# Fitting a nanobody to the strands of Enhancer of rudimentary

A tyrosine stood out on the strands that formed this site on Enhancer of rudimentary from Mucoromycotina, offering both a ring to pack against and a hydroxyl for hydrogen bonding. The binder was a 119-residue nanobody. All structures and binding outcomes here came from a model's predictions, and none was measured in an assay.

Target sequence: MSFHTILLVQPTNGANRTYSDFETIAATLDHVASLFEQKLQRENPRSGQIQYRAEDLFRFIDSYKEFVALVFDQTTQAYLPRDKEWIKDRLLAHFSQQNSAPSKHHNQSQQRQQQNNRSQSGRRW

Starting nanobody: EVQLLESGGGEVQPGGSLRLSCAASGFTYDDLASSWYRQAPGKQREWVSVIIDDPFTHYAESVKGRFTISRDNAKNTLYLQMSSLRAEDTAVYYCAKVTRDDGGYYPYWGQGTLVTVKP

Backbone model:
Amino acid sequence: MSFHTILLVQPTNGANRTYSDFETIAATLDHVASLFEQKLQRENPRSGQIQYRAEDLFRFIDSYKEFVALVFDQTTQAYLPRDKEWIKDRLLAHFSQQNSAPSKHHNQSQQRQQQNNRSQSGRRW
Amino acid sequence: EVQLLESGGGEVQPGGSLRLSCAASGFTYDDLASSWYRQAPGKQREWVSVIIDDPFTHYAESVKGRFTISRDNAKNTLYLQMSSLRAEDTAVYYCAKVTRDDGGYYPYWGQGTLVTVKP
């Protein structure tokens, strides 16, 4: 499994740890953004569009008691822990690359890269 | 100061079973994840299994359904129950832990225990 990733998160508000696994780092990063976007949708149920900046997502990550990715490293053949700062750096790179490759097809708000009337809605980076 | 010691390795017939143990000592930090790895002679080390909390466990496809990872927090001990053993399971088995320390995460490794499945 190249770059298999186990994401472990625990909110500060006393909820239990949540675990997810993904075949790629990219899928993990999409899921992280989706967690935040779901929170935003719950808090703004009448909104059809969700707009946020990278700093908003980063504050969301920082609000967790635990937020760590165990990423399989091909060189060592082991899962290496990656902290909040690593995840934030990868989120910036990941969504900056998506923004530089506009698409006419978009399926979800967390995947929106459309450059027409709706532009870069969802993730203003 | 942190030590992981594997035990329970040995020789076994094909189709047989073994239980590996990994005793942890010197830990002053919260455990995040515990894992088993193995390395056959002349091959790269490969991941076998991980446990974070019951029931979250994950297995390499080659051992799924045959191996079970578990732990006993009171004894600070990690286990790997191996069954339906095959010749290709012959390897040195290592336990590893990821712990949290001063806002960081650190992996620790044991020295390994040899499992030999006789042809």

Numbering runs sequentially along each chain, not by an antibody scheme. At the start, the binder's CDR2 covered that tyrosine, target Y19, along with I6 and L8. CDR1 also met target L8, CDR3 reached target E66 and P81, and the framework lay along the target's F72 to Y79 stretch. Each round tested replacements on the incumbent, the best design so far.

## Round 1: I52L

Binding was modelled for I52L, and the replacement helped. In CDR2, isoleucine had packed against target I6, L8 and Y19, while leucine traded L8 for L70. Moving the side chain's branch outward may have suited this hydrophobic patch. Elsewhere, binder Q44 gained a hydrogen bond to the target T75 backbone, and binder W109 left target A78. I52L was kept.

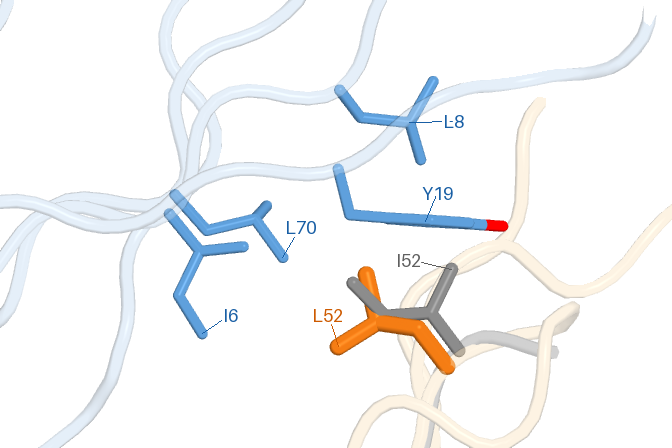
I52L with the old side chain in gray, the new one in orange, and target I6, L8, Y19 and L70 in blue. In every panel, a dashed line is a polar contact in that particular model; the description keeps to bonds found in a majority of the models.

## Round 2: P107R

As for P107R, predicted binding ended up far worse. The CDR3 proline had no consistent target contact, and the arginine variant could not be placed reliably, so contacts offered no explanation. Proline, which stayed, may have been holding the loop in shape.

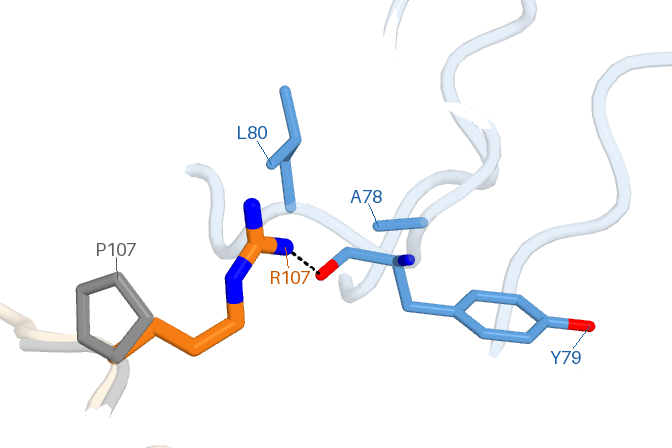
P107R with target A78, Y79 and L80.

## Round 3: Y105T

The binder bearing Y105T was predicted to stick less well than the incumbent. The CDR3 tyrosine had hydrogen-bonded to target E66 and lain across E66, V68, P81 and D83. Threonine only grazed P81, apparently too short to span that surface. Binder L32 picked up contact with target E66, but the tyrosine was retained.

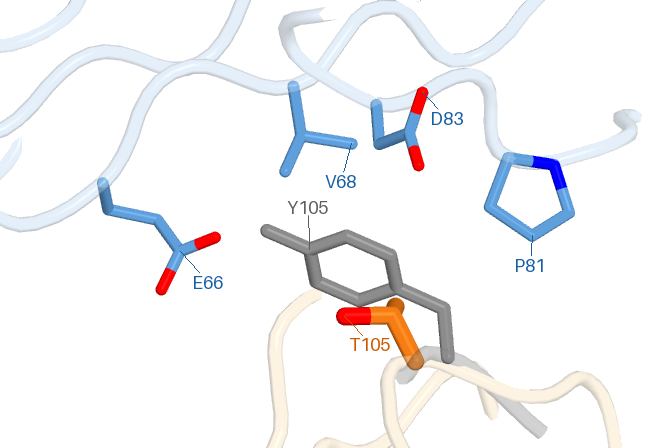
Y105T with target E66, V68, P81 and D83.

## Round 4: D54A

Per the model, D54A probably left recognition of the target intact. The CDR2 aspartate had merely brushed target Y19, so there seemed little to lose. Alanine made no lasting contact, while binder L32 gained one with target E66. The incumbent stood.

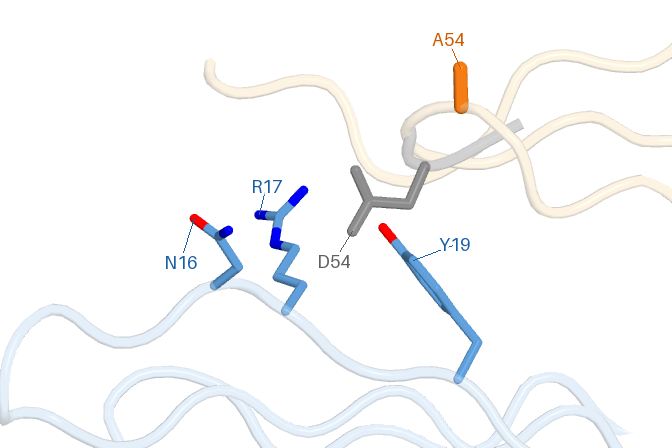
D54A with target N16, R17 and Y19.

## Round 5: F56L

When F56L was evaluated, it hurt predicted binding. The CDR2 phenylalanine had covered target I6, Y19 and D21, whereas leucine reached only Y19. Binder Q44 also lost its bond to target T75. Hydrophobicity without a broad ring appeared insufficient, and F56 stayed.

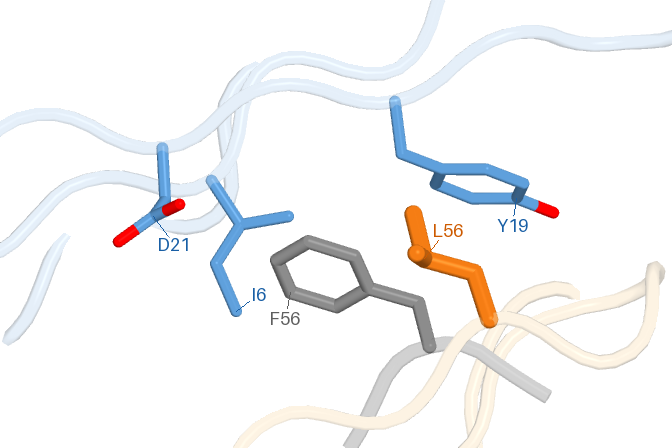
F56L with target I6, Y19 and D21.

## Round 6: F56W

With F56W, computed binding ended up about as good as before. Tryptophan covered target I6, Y19 and D21 just as phenylalanine had, supporting the idea that an aromatic face mattered here. Its extra bulk found no new partner, and it was not adopted.

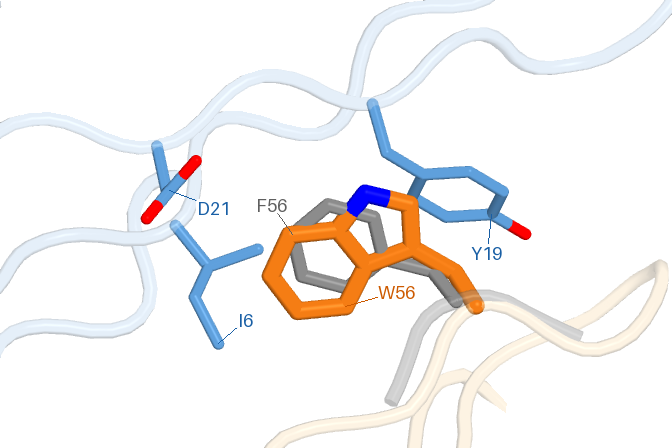
F56W with target I6, Y19 and D21.

## Round 7: L32Y

The nanobody carrying L32Y was expected to hold the target far less well than the incumbent. In CDR1, leucine had lightly touched target L8, R17 and E66. The tyrosine variant gave no trustworthy pose and was dropped, so crowding by the ring remained only a guess.

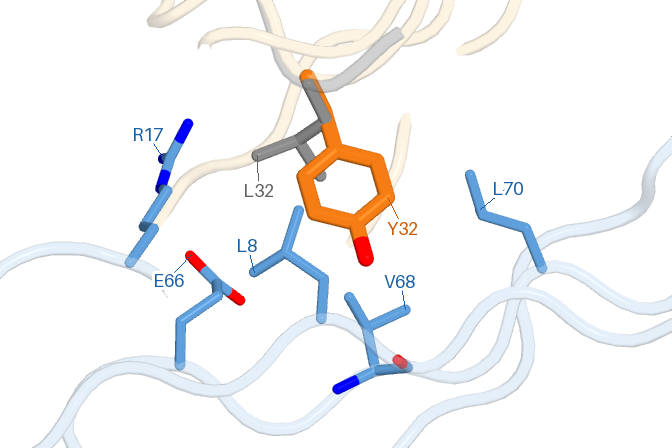
L32Y laid onto the earlier design's pose, with target L8, R17, E66, V68 and L70.

## Round 8: V98I

According to the model, V98I probably enhanced recognition. Both side chains rested against target P81 from CDR3, so no new partner explained the gain. The added methylene may have filled the space beside the proline ring more snugly. V98I was carried forward.

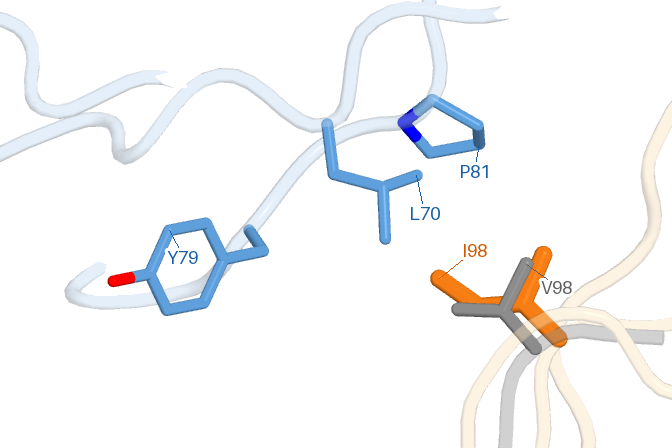
V98I with target L70, Y79 and P81.

## Round 9: L32I and D54A

Binding was computed for L32I with D54A, and the pair helped. Leucine had skimmed target L8, R17, E66 and V68, while isoleucine settled against target L70. Binder position 54 had no stable contact either way, and framework W47 gained one with target M1. Since D54A alone had been neutral in an earlier design, a better hydrophobic fit at 32 was the likelier cause, though L32I was never tested alone. Both were kept.

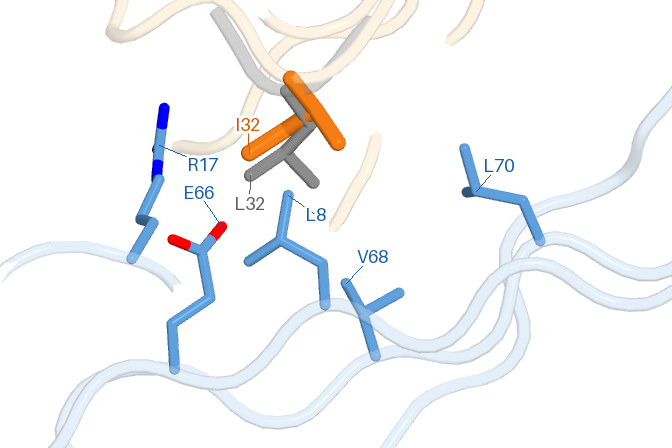
L32I with target L8, R17, E66, V68 and L70.

## Round 10: D30S

As for D30S, the nanobody ended up with better predicted binding. The CDR1 aspartate had formed a salt bridge with target R17 but also sat near the negative charge of target E66. Neutral serine held R17 through a hydrogen bond, and relief from repulsion plausibly outweighed the lost bridge. D30S joined the incumbent.

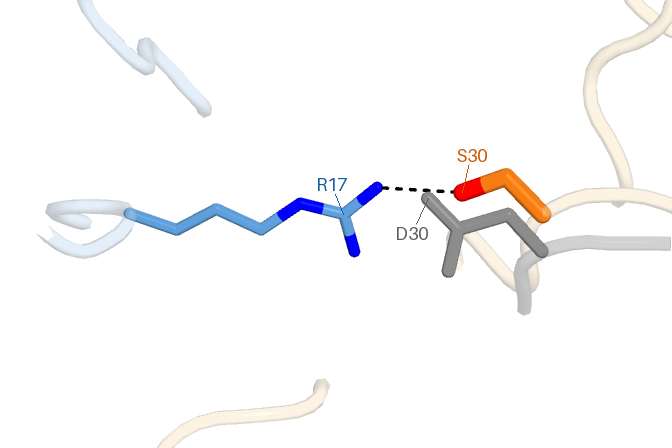
D30S with target R17.

## Round 11: D53M

The binder bearing D53M stuck far worse than the incumbent in the model. Binder D53, in CDR2, had made a backbone hydrogen bond with target Y19, which methionine scarcely reached. Binder I32 also lost target L70, and binder Q44 lost target Q77. Such scattered losses suggested that the whole nanobody had shifted, and the aspartate stayed.

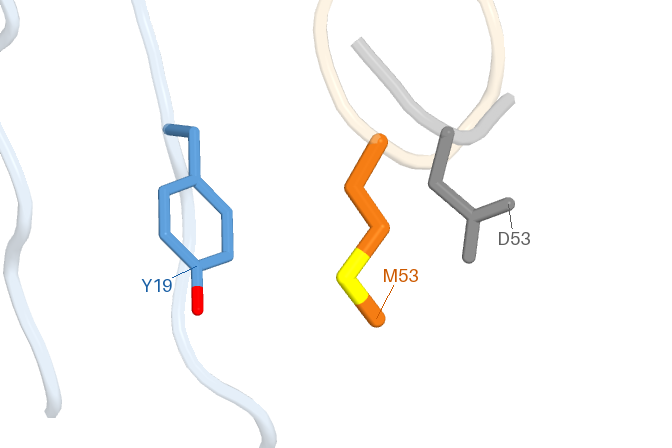
D53M with target Y19, the old binder laid onto the new pose.

## Round 12: I32P and L52F

Per the model, I32P with L52F probably impaired recognition severely. Binder position 32 exchanged target E66 and L70 for L8, while position 52 exchanged L8 for L70. Backbone hydrogen bonds from binder D31 to target R17 and binder D53 to target Y19 disappeared, although D53 found another bond to Y19. Binder Q44 also left target Q77. Proline's restricted backbone or phenylalanine's bulk could have been responsible, and neither was kept.

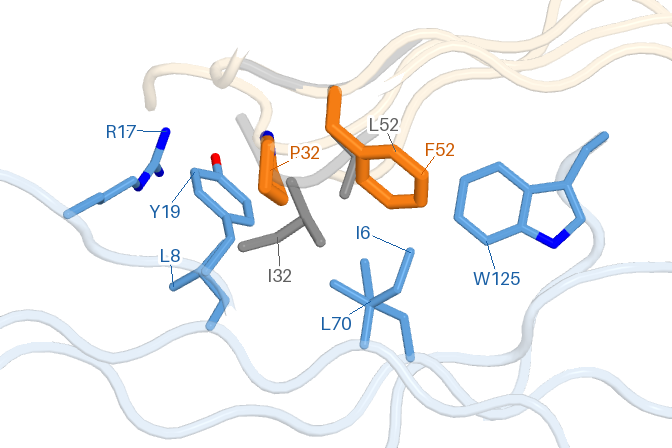
I32P and L52F with target I6, L8, R17, Y19 and L70, the old binder laid onto the new pose.

## Round 13: D102G

On evaluation, D102G neither helped nor hurt predicted binding. Neither residue at this CDR3 position engaged the target steadily, so the charge looked dispensable. The incumbent was unchanged.

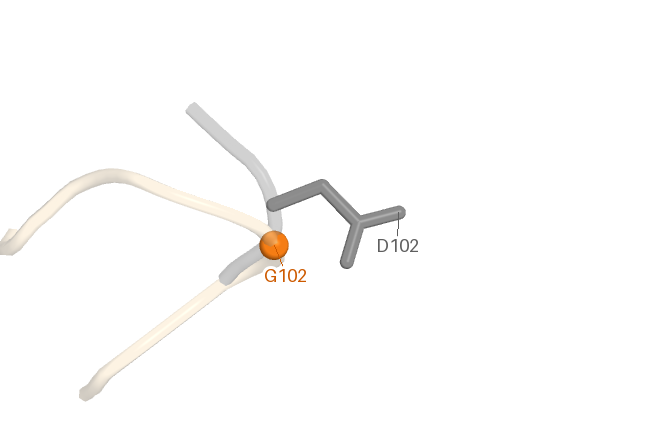
D102G, with no target residue close enough to draw.

## Round 14: Y106P

With Y106P, modelled binding came out much as before. This CDR3 position had no regular target partner with either residue. Binder S30 lost its bond to target R17 and binder Q44 left target Q77, apparently at little cost. The replacement was not adopted.

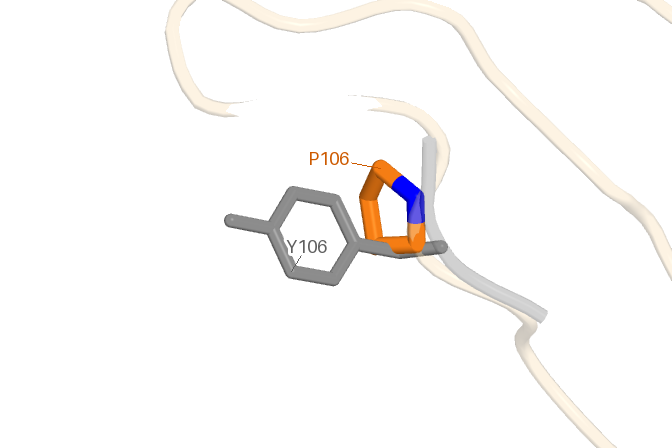
Y106P, with no target residue near enough to show.

## Round 15: F56N

The F56N variant was predicted to stick far less well than the incumbent. Asparagine touched and hydrogen-bonded to target Y19 but gave up the ring's contacts with I6 and D21. Binder D53 lost its backbone bond with target Y19, and binder H58 left target H4. A small polar group seemed a poor substitute for broad packing, so F56 remained.

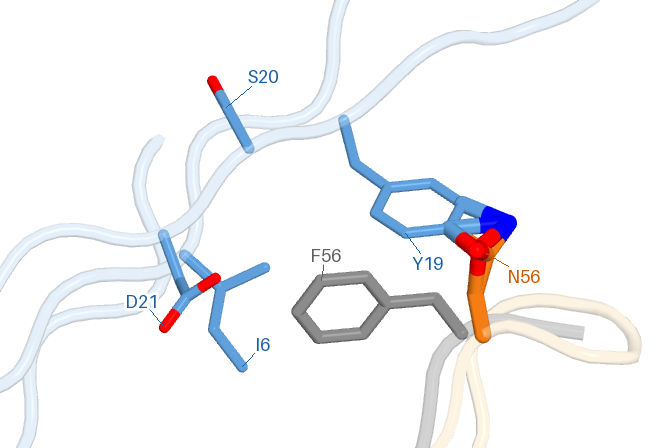
F56N with target I6, Y19, S20 and D21.

## Round 16: H58Y and D101Y

By the model's account, H58Y with D101Y probably impaired recognition. In CDR2, tyrosine kept histidine's contact with target H4, added I6 and D21, and hydrogen-bonded to D21. However, binder F56 lost those same two partners, and binder D53 swapped its backbone bond with target Y19 for another hydrogen bond. CDR3 position 101 stayed unengaged. Y58 may have displaced F56, but the replacements were not tested separately, and both were discarded.

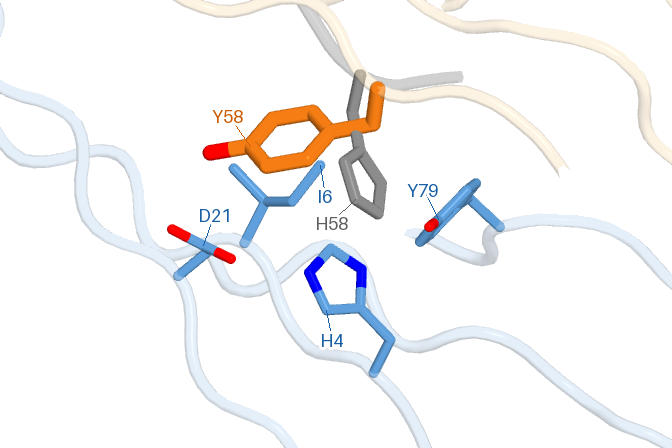
H58Y with target H4, I6, D21 and Y79.

## Round 17: I32W and V50M

Binding was modelled for I32W with V50M, and the pair hurt it badly. Tryptophan added target L8 and V68 to isoleucine's E66 and L70, and hydrogen-bonded to E66. In CDR2, valine had hardly met target I6 and Y79, whereas methionine pressed against L70 and Y79. Meanwhile, binder S30 and D31 lost their bonds to target R17, and binder W47 lost target F72. The combined bulk may have pried those contacts apart, and neither replacement was kept.

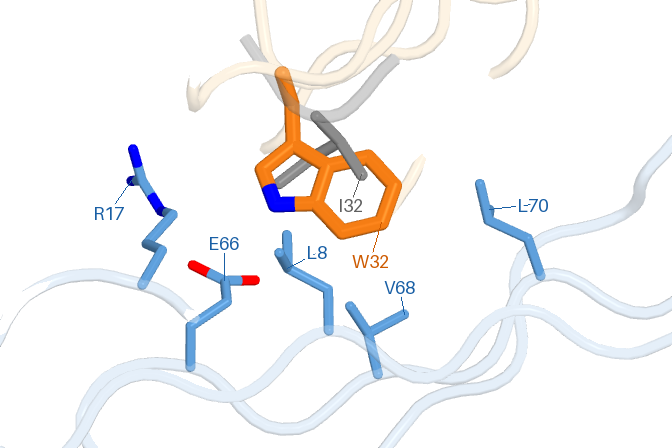
I32W with target L8, R17, E66, V68 and L70.

## What the predictions favored

The best design carried D30S, L32I, I52L, D54A and V98I. It was predicted to bind far better than the start, with a confidently modelled interface.

Final nanobody: EVQLLESGGGEVQPGGSLRLSCAASGFTYSDIASSWYRQAPGKQREWVSVILDAPFTHYAESVKGRFTISRDNAKNTLYLQMSSLRAEDTAVYYCAKITRDDGGYYPYWGQGTLVTVKP

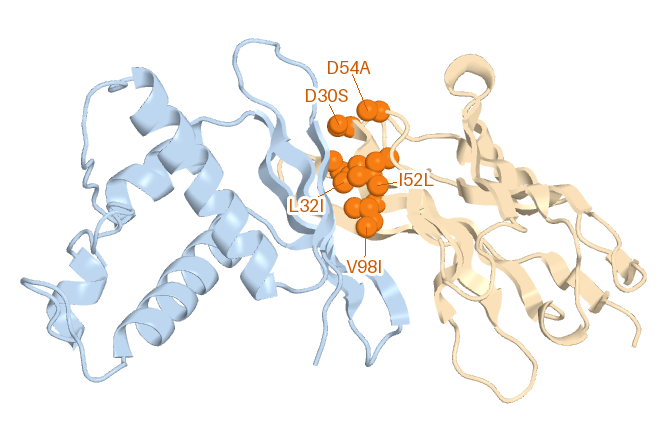
The final complex, with the target in pale blue, the binder in pale orange and side chains that differ from the start as orange spheres.

The predictions favored medium-sized aliphatic side chains over the target's hydrophobic strands: binder I32 on target L70, L52 on target I6, L8 and Y19, and I98 on target P81. They favored aromatic rings where coverage was broad, with phenylalanine or tryptophan at binder position 56 and tyrosine at 105.

Near target R17 and E66, a small neutral polar residue was preferred at binder position 30, while binder R100 and Y105 supplied E66 with a salt bridge and a hydrogen bond. Backbone hydrogen bonds tied binder D31 to target R17, and binder D53 and A54 to target Y19. Framework Y37, Q44 and W47 held the target's F72 to Y79 stretch.

The predictions disfavored shrinking binder 56 or 105, putting methionine at 53 or arginine at 107, and every variant with an aromatic residue or proline at 32. They favored modest refinements of shape and charge over extra contacts gained at a neighbor's expense.